# Reading a Binder's Interface One Change at a Time

The surface that this binder covers is mostly greasy: neighbouring strands and loops offer valine, leucine, isoleucine and alanine side chains, with a few polar and charged groups among them. It belongs to the target, a DUF2190 domain-containing protein. The binder is a small protein of 81 residues, and the designs below altered it step by step, each built on the running best. Structures and outcomes alike are computed, not measured: the binding changes reflect how a structure prediction model rates each variant's interface.

Target sequence: MSYESTQAVTLIAGEDLRGDVYELLQFENDGGVAKVIKVTAVTDTAIGILAEEPDAAATTDGQAVSVVMLGSGGRAMVKAGATITAGQLVVADATAGRVAGVADIAALVADSMAIGVALESAVDGDIFEVLLQPISSATET

Starting binder sequence: DTFEEKMRNILERFFRLVEALEMSEEEFVAFMIEVNAVHANHEKRYGADPEVERILEEVAKIIVRDFRAYEERMAELRLLQ

Computed backbone of the complex, before any changes:
Amino acid sequence: MSYESTQAVTLIAGEDLRGDVYELLQFENDGGVAKVIKVTAVTDTAIGILAEEPDAAATTDGQAVSVVMLGSGGRAMVKAGATITAGQLVVADATAGRVAGVADIAALVADSMAIGVALESAVDGDIFEVLLQPISSATET
Amino acid sequence: DTFEEKMRNILERFFRLVEALEMSEEEFVAFMIEVNAVHANHEKRYGADPEVERILEEVAKIIVRDFRAYEERMAELRLLQ
């Protein structure tokens, strides 16, 4: 049996991501090259989670980083920015790169998303497991 | 139906899928969306109620715990071929 790293892909960082392992990432439009930066607002379209601490040489944009893509499904670790109860829907938190829990899908901000469901409880700063399944806000037609 | 009755109905349907070995990640998420929606509708209609929130937490923990146990069992079965 081979060990499978089915969720992580290599993408190009658009900023210094050292110290940001397990934080949410979004695409940055930069001259036709899709680079990843931290999510900073609840309405940002999260695309993945930084899977590993970047190499020490990854001090600026342009470096290769390992990203777990949200669309791949399965389980991933992510950093909490608030108290989260197991079973809550997981969304971007106001703290860049971190996540919060919501109990009510109808309370999602318009044009925002949940990344999945918390598989364990967590407090601010914890790394915890989420079942990945992107869920759009109910306001879309 | 009361909040408790809706939660019990959700749990019964969840356990039926687990017992039949028909549970999936997609079904698990659908159950959690429904749990959260039932709570949200109740809270909008009647306001926040600590007893309802305690019941919600218990139901959510049960579903997550049993889904995780189900996935561990299925992963073991896949390894055995």
């Amino acid at each position: 049996m081979s060990y499978e790293s089915t969720q992580a892909v290599t993408l190009i960082a658009g900023e210094d991501l050292r110290g940001d392992v397990y934080e949410l990432l979004q695409f940055e439009n930069d001259g036709g090259v899709a680079k990843v930066i931290k999510v900073t607002a609840v309405t940002d379209t999260a695309i993945g989670i930084l899977a590993e601490e970047p190499d020490a040489a990854a001090t600026t944009d342009g470096q290769a980083v390992s990203v777990v893509m949200l669309g791949s499904g399965g389980r991933a670790m992510v950093k909490a920015g608030a108290t989260i109860t197991a079973g809550q829907l997981v969304v971007a938190d106001a703290t860049a790169g971190r996540v919060a829990g919501v109990a009510d899908i109808a309370a999602l901000v318009a044009d925002s998303m949940a990344i999945g469901v918390a598989l364990e409880s967590a407090v601010d700063g914890d790394i915890f497991e989420v079942l990945l399944q992107p869920i759009s806000s109910a306001t879309e037609t | 139906d009361t909040f408790e009755e809706k939660m019990r109905n959700i749990l019964e349907r969840f356990f039926r899928l687990v017992e039949a070995l028909e549970m999936s990640e997609e079904e698990f998420v659908a159950f959690m969306i429904e749990v959260n929606a039932v709570h949200a509708n109740h809270e909008k209609r009647y306001g926040a109620d600590p007893e309802v929130e305690r019941i919600l937490e218990e139901v959510a923990k049960i579903i997550v715990r049993d889904f995780r146990a189900y996935e561990e069992r299925m992963a073991e079965l896949r390894l055995l071929q």

On the target, V117, L131 and L89 lie in strands, while L119, A103 and I135 lie in loops. The charged groups are R75, in a strand, and D104, in a loop. On the binder, the changes fall mainly in its second and third helices. The starting binder had no reliably predicted pose, so its contacts could not be read at the outset.

## 1. H39->K/E71->S

The complex formed by the target and the binder bearing H39->K/E71->S was likely no different from the running best, which was still the starting binder. Position 39 is in helix 2 and position 71 in helix 3. One change brought in a positive charge and the other removed a negative one. Neither the old nor the new pose was dependable, so no contact explains the tie. The start was kept.

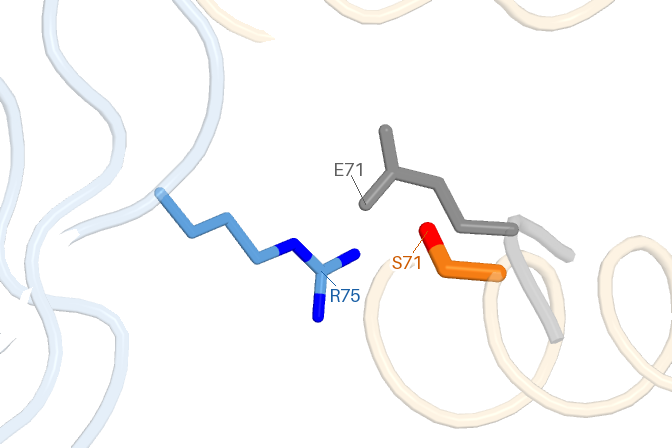
Close-up of E71->S near the target's R75, with the old side chain in gray, the new one in orange and the target's residues in blue. Throughout, dashed lines are the polar contacts of just the one model drawn; only those that persist from model to model count as bonds in the text.

## 2. E57->N/F67->N/E71->Q/L79->V

If E57->N/F67->N/E71->Q/L79->V is tested, it should come out behind the running best, by this prediction. All four positions are in helix 3. F67->N was the most drastic swap, a large aromatic ring for a small polar group, and may have cost the binder greasy packing. That is only an inference, since the pose stayed uncertain and the four changes came together. The start remained the running best.

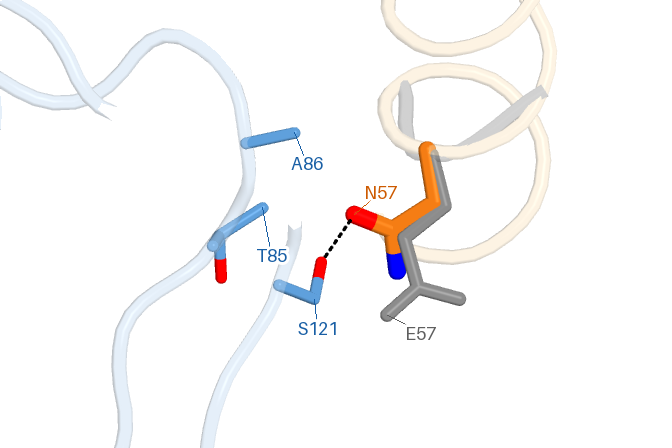
Close-up of E57->N with the target's T85, A86 and S121, the old binder laid onto the new pose.

## 3. E25->M/N36->S/A40->G/E71->D

The predicted binding of the E25->M/N36->S/A40->G/E71->D variant to the target underperformed the running best. The first three positions are in helix 2 and the last in helix 3. Glycine makes a helix more flexible than alanine does, so A40->G may have loosened helix 2. No trustworthy contacts were available to test that idea, or to separate it from the other three changes. The start carried on unchanged.

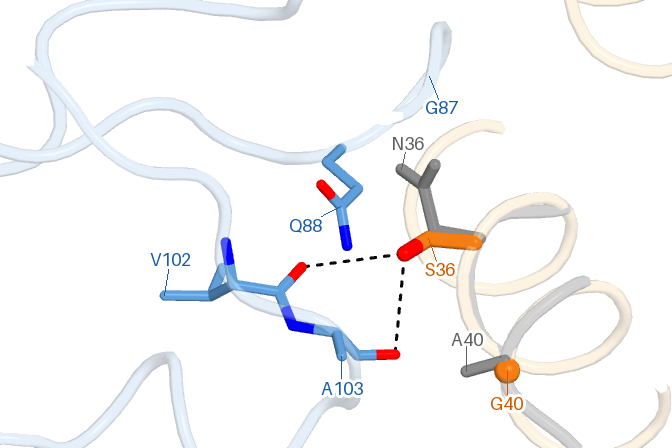
Close-up of N36->S and A40->G with the target's G87, Q88, V102 and A103, the old binder laid onto the new pose.

## 4. L21->G

Carrying L21->G, the binder was, in relation to the running best, predicted to be unchanged in binding. Residue 21 is in a loop, and the change removed its whole greasy side chain. In the variant's pose, G21 made no lasting contact with the target. This suggests that the position has little direct part in binding, though the starting pose was too uncertain for a comparison. The change was not carried forward.

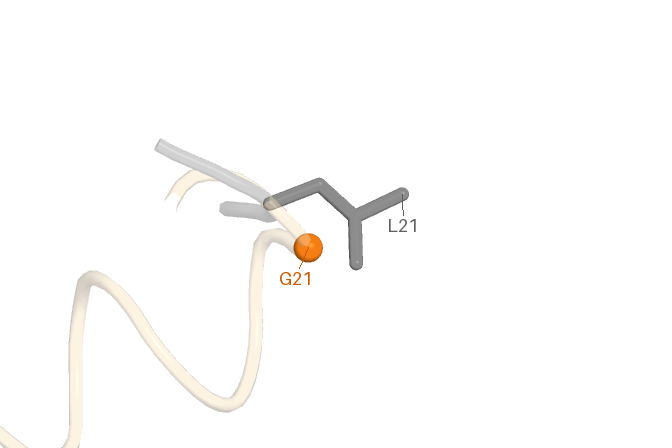
Close-up of L21->G, with no target residue close enough to be drawn.

## 5. E25->L/A40->N/A60->N/R68->Y

The complex formed by the target and the binder bearing E25->L/A40->N/A60->N/R68->Y was likely looser than with the running best. Positions 25 and 40 are in helix 2, and 60 and 68 in helix 3. Asparagine generally suits the middle of a helix less well than alanine, so the two alanine replacements may have hurt. With no dependable pose and four changes at once, the cause stays open. The start was retained.

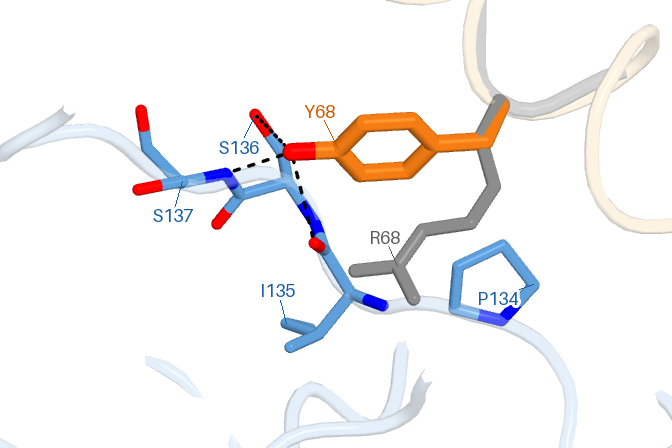
Close-up of R68->Y with the target's P134, I135, S136 and S137, the old binder laid onto the new pose.

## 6. I33->A

If I33->A is tested, it should come out behind the running best, by this prediction. This was a single change in helix 2, so the loss belongs to it alone. Alanine keeps the greasy character of isoleucine but gives up most of its bulk, which probably left a gap. Whether that gap faced the target or the binder's own core could not be read from these uncertain poses. Isoleucine stayed.

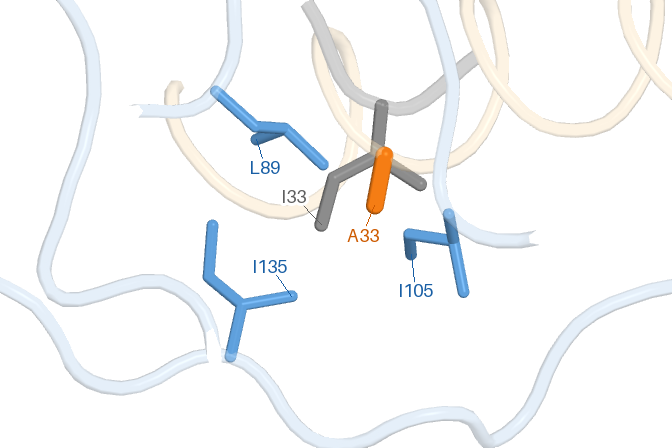
Close-up of I33->A with the target's L89, I105 and I135.

## 7. F28->W/I63->L

The predicted binding of the F28->W/I63->L variant to the target underperformed the running best. F28 is in helix 2 and I63 in helix 3. Leucine and isoleucine differ in shape but not in size, whereas tryptophan is clearly larger than phenylalanine and may have fitted poorly. Neither pose was firm enough to confirm this, and the two changes were not tried apart. The start was still the one to beat.

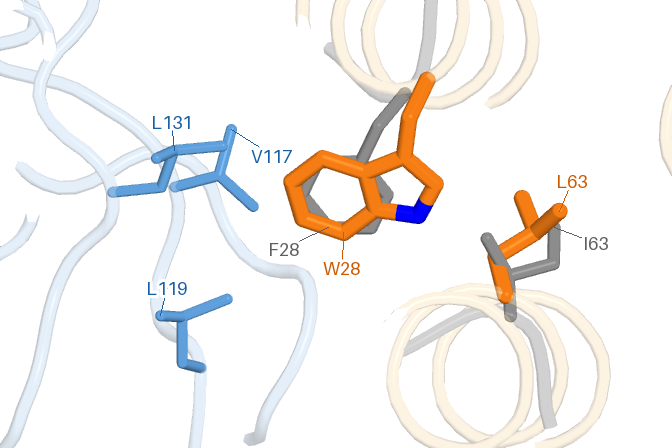
Close-up of F28->W and I63->L with the target's V117, L119 and L131.

## 8. H39->F/E71->Q

Carrying H39->F/E71->Q, the binder was, in relation to the running best, predicted to be improved in binding. The pose also became dependable, so contacts could now be read. In helix 2, F39 rested against the target's A103, a sensible match of greasy surfaces. In helix 3, Q71 formed a hydrogen bond to the target's R75. The two changes arrived together, so neither can claim the gain. Both were carried forward in the new running best.

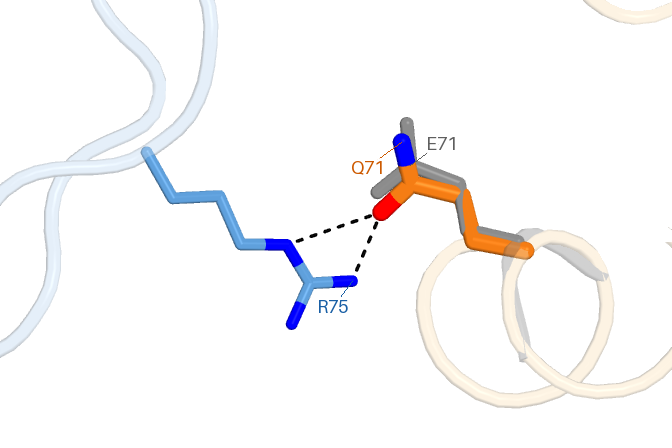
Close-up of E71->Q with the target's R75.

## 9. E25->L/F28->M

The complex formed by the target and the binder bearing E25->L/F28->M was likely much looser than with the running best. Before the changes, E25 lay against the target's L131, and F28 sat among V117, L119 and L131. Afterwards the pose was no longer dependable. Methionine lacks the broad, flat ring of phenylalanine and may cover this greasy patch less well, but E25->L could equally share the blame. Neither change was kept.

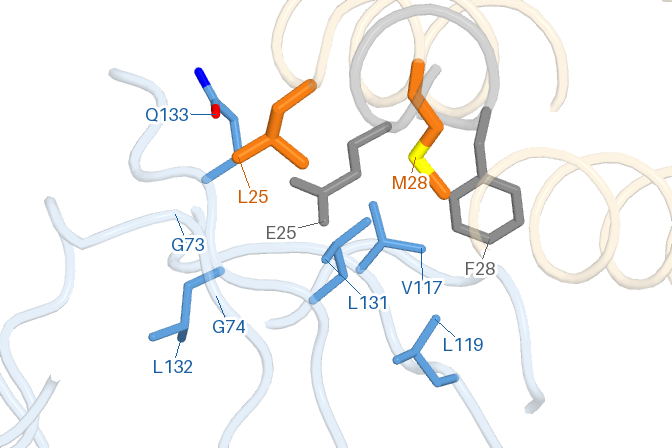
Close-up of E25->L and F28->M with target residues including V117, L119, L131 and Q133.

## 10. E26->S/V29->F/V64->F/Q71->E

If E26->S/V29->F/V64->F/Q71->E is tested, it should come out far behind the running best, by this prediction. In the running best, V29 nestled against the target's V117 and Q133, and V64 against A86 and L119. E26 only grazed Q133, while Q71 held its hydrogen bond to R75. All of these contacts became unreadable. Phenylalanine is much bulkier than valine, so crowding at 29 and 64 is a reasonable suspicion, though not an isolated one. The running best stood.

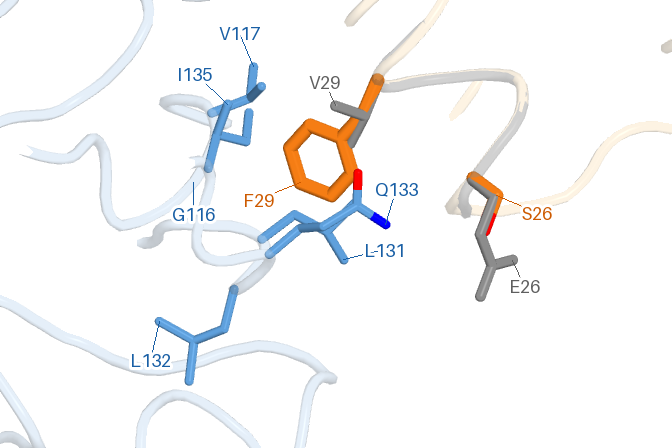
Close-up of V29->F and E26->S with target residues including V117, L131, Q133 and I135, the variant laid onto the earlier design's pose.

## 11. V29->R/N36->Q/A37->S/F39->D

The predicted binding of the V29->R/N36->Q/A37->S/F39->D variant to the target underperformed the running best by a wide margin. All four positions are in helix 2. V29 had been packed against the target's V117 and Q133, and both N36 and F39 against A103, while A37 had no lasting contact. Two of the changes put charges where greasy side chains had been, which probably cost the most, but the group was not split. The confident pose was lost, and the changes were dropped.

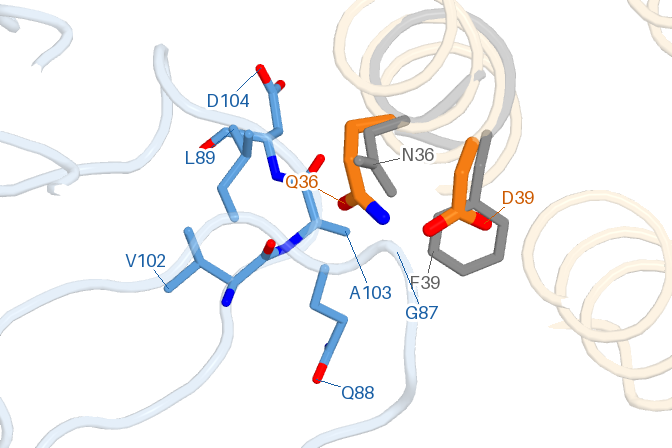
Close-up of N36->Q and F39->D with target residues including G87, V102, A103 and D104, the variant laid onto the earlier design's pose.

## 12. R68->L

Carrying R68->L, the binder was, in relation to the running best, predicted to be much improved in binding. R68, in helix 3, had a mixed set of contacts: a salt bridge with the target's E129, a hydrogen bond from its side chain to the backbone of L119, and packing against L119. It also sat close to R75, which carries the same charge. L68 kept only the packing against L119. Losing the repulsion and gaining a purely greasy side chain seems to have outweighed the lost polar contacts. As a lone change, it earns the credit, and it joined the running best.

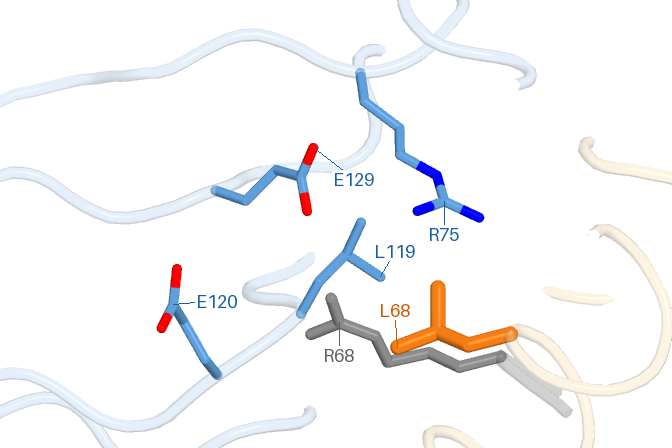
Close-up of R68->L with the target's R75, L119, E120 and E129.

## 13. I33->V/E57->K

The complex formed by the target and the binder bearing I33->V/E57->K was likely looser than with the running best. In helix 2, V33 still touched the target's I135, as I33 had. In helix 3, K57 gained a contact with T85 that E57 had lacked. The contact list therefore does not account for the loss. Valine is slightly smaller than isoleucine and may fill the space less fully. The running best kept I33 and E57.

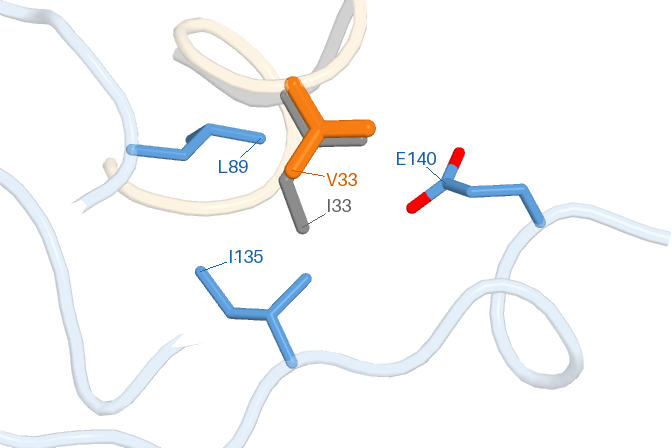
Close-up of I33->V with the target's L89, I135 and E140.

## 14. E25->L/Q71->E

If E25->L/Q71->E is tested, it should come out far behind the running best, by this prediction. E25 had been lying against the target's L131, and Q71 had been hydrogen-bonded to R75. With both replaced, the pose was no longer dependable. Leucine might have been expected to suit a leucine neighbour, so the contacts offer no clear reason for the fall. Both original residues were retained.

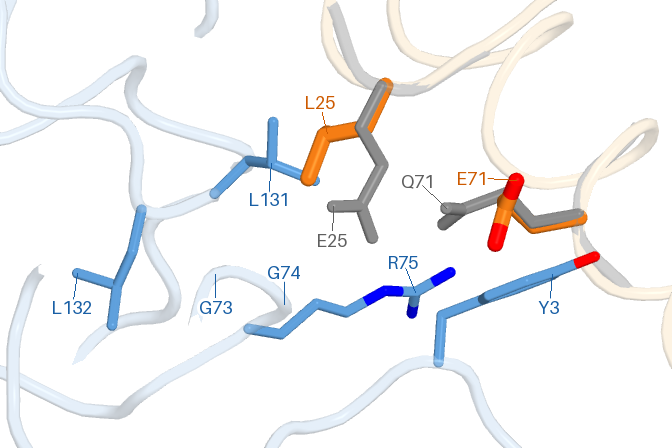
Close-up of E25->L and Q71->E with target residues including R75, L131 and L132, the variant laid onto the earlier design's pose.

## 15. E27->R/L56->Y/A60->S/Q71->E

The predicted binding of the E27->R/L56->Y/A60->S/Q71->E variant to the target outperformed the running best. In helix 3, E71 replaced the hydrogen bond to the target's R75 with a salt bridge, a natural pairing of opposite charges. Y56 lightly touched Q88 and A103, S60 kept the faint contacts of A60 with A86 and G87, and R27, in helix 2, had no lasting contact. V29, itself unaltered, also gained packing against I135. The credit must be shared among the four changes, all of which entered the running best.

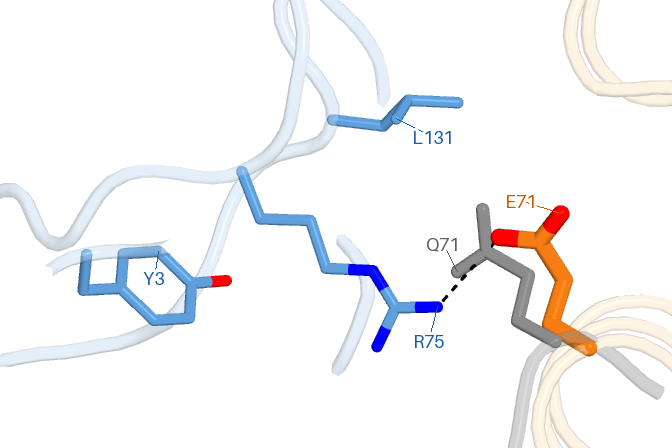
Close-up of Q71->E with the target's Y3, R75 and L131.

## 16. N41->M

Carrying N41->M, the binder was, in relation to the running best, predicted to be unchanged in binding. Position 41, in helix 2, had no lasting contact with the target before or after, which fits the tie. V29 lost its contact with the target's I135, yet this made no visible difference to the prediction. The change was not carried forward.

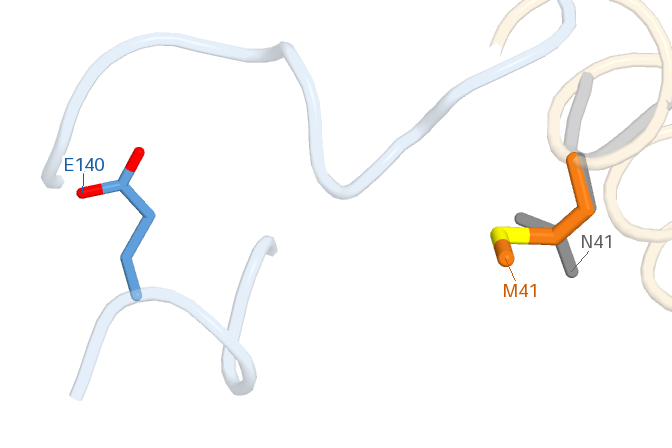
Close-up of N41->M with the target's E140.

## The final design

The overall best was the design from the fifteenth round, predicted to bind far better than the start. It differs from the start by E27->R, H39->F, L56->Y, A60->S and R68->L; position 71 had returned to its original glutamate.

Final binder sequence: DTFEEKMRNILERFFRLVEALEMSEERFVAFMIEVNAVFANHEKRYGADPEVERIYEEVSKIIVRDFLAYEERMAELRLLQ

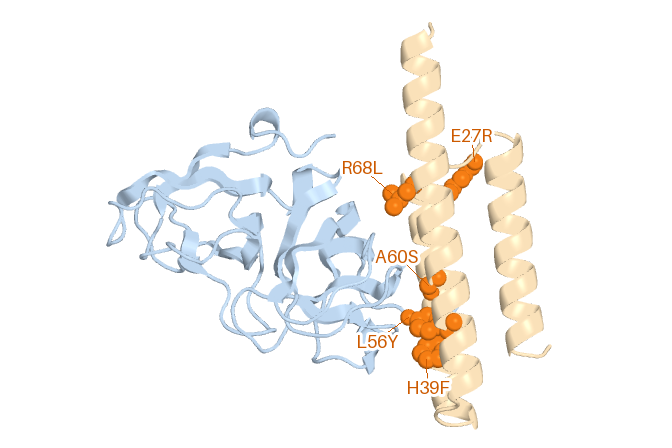
The whole final complex, with the target in pale blue, the binder in pale orange and the side chains that differ from the start as orange spheres.

## What this target wants from a binder

The predictions favor a greasy core along helix 2. F28 covers the target's V117, L119 and L131; V29 meets V117, Q133 and I135; M32 meets G87 and V117; and I33 meets I135. Phenylalanine at 28 did better than designs with tryptophan or methionine there, and valine at 29 better than those with phenylalanine or arginine, though always alongside other changes. At 33, the loss with alanine was isolated, so the bulk of isoleucine appears to matter.

Helix 3 adds V64, against A86 and L119, and L68, against L119. Leucine at 68 is the best-supported lesson, because it was tested alone: near R75, a greasy side chain was favored over a positive one.

Charge helps where it finds a partner. E71 pairs with R75, and K44 with D104. Glutamine at 71 also served in one improved design, so the salt bridge is favored rather than proven essential. N36 uses its side chain to hydrogen-bond to the backbone of G87, and designs with serine or glutamine there fell behind, again in company.

E25 is best left alone: every design that replaced it with leucine or methionine was predicted to be worse, though never in isolation. Above all, the predictions advise against placing charge in the greasy patch, crowding its valines, or trimming its larger side chains.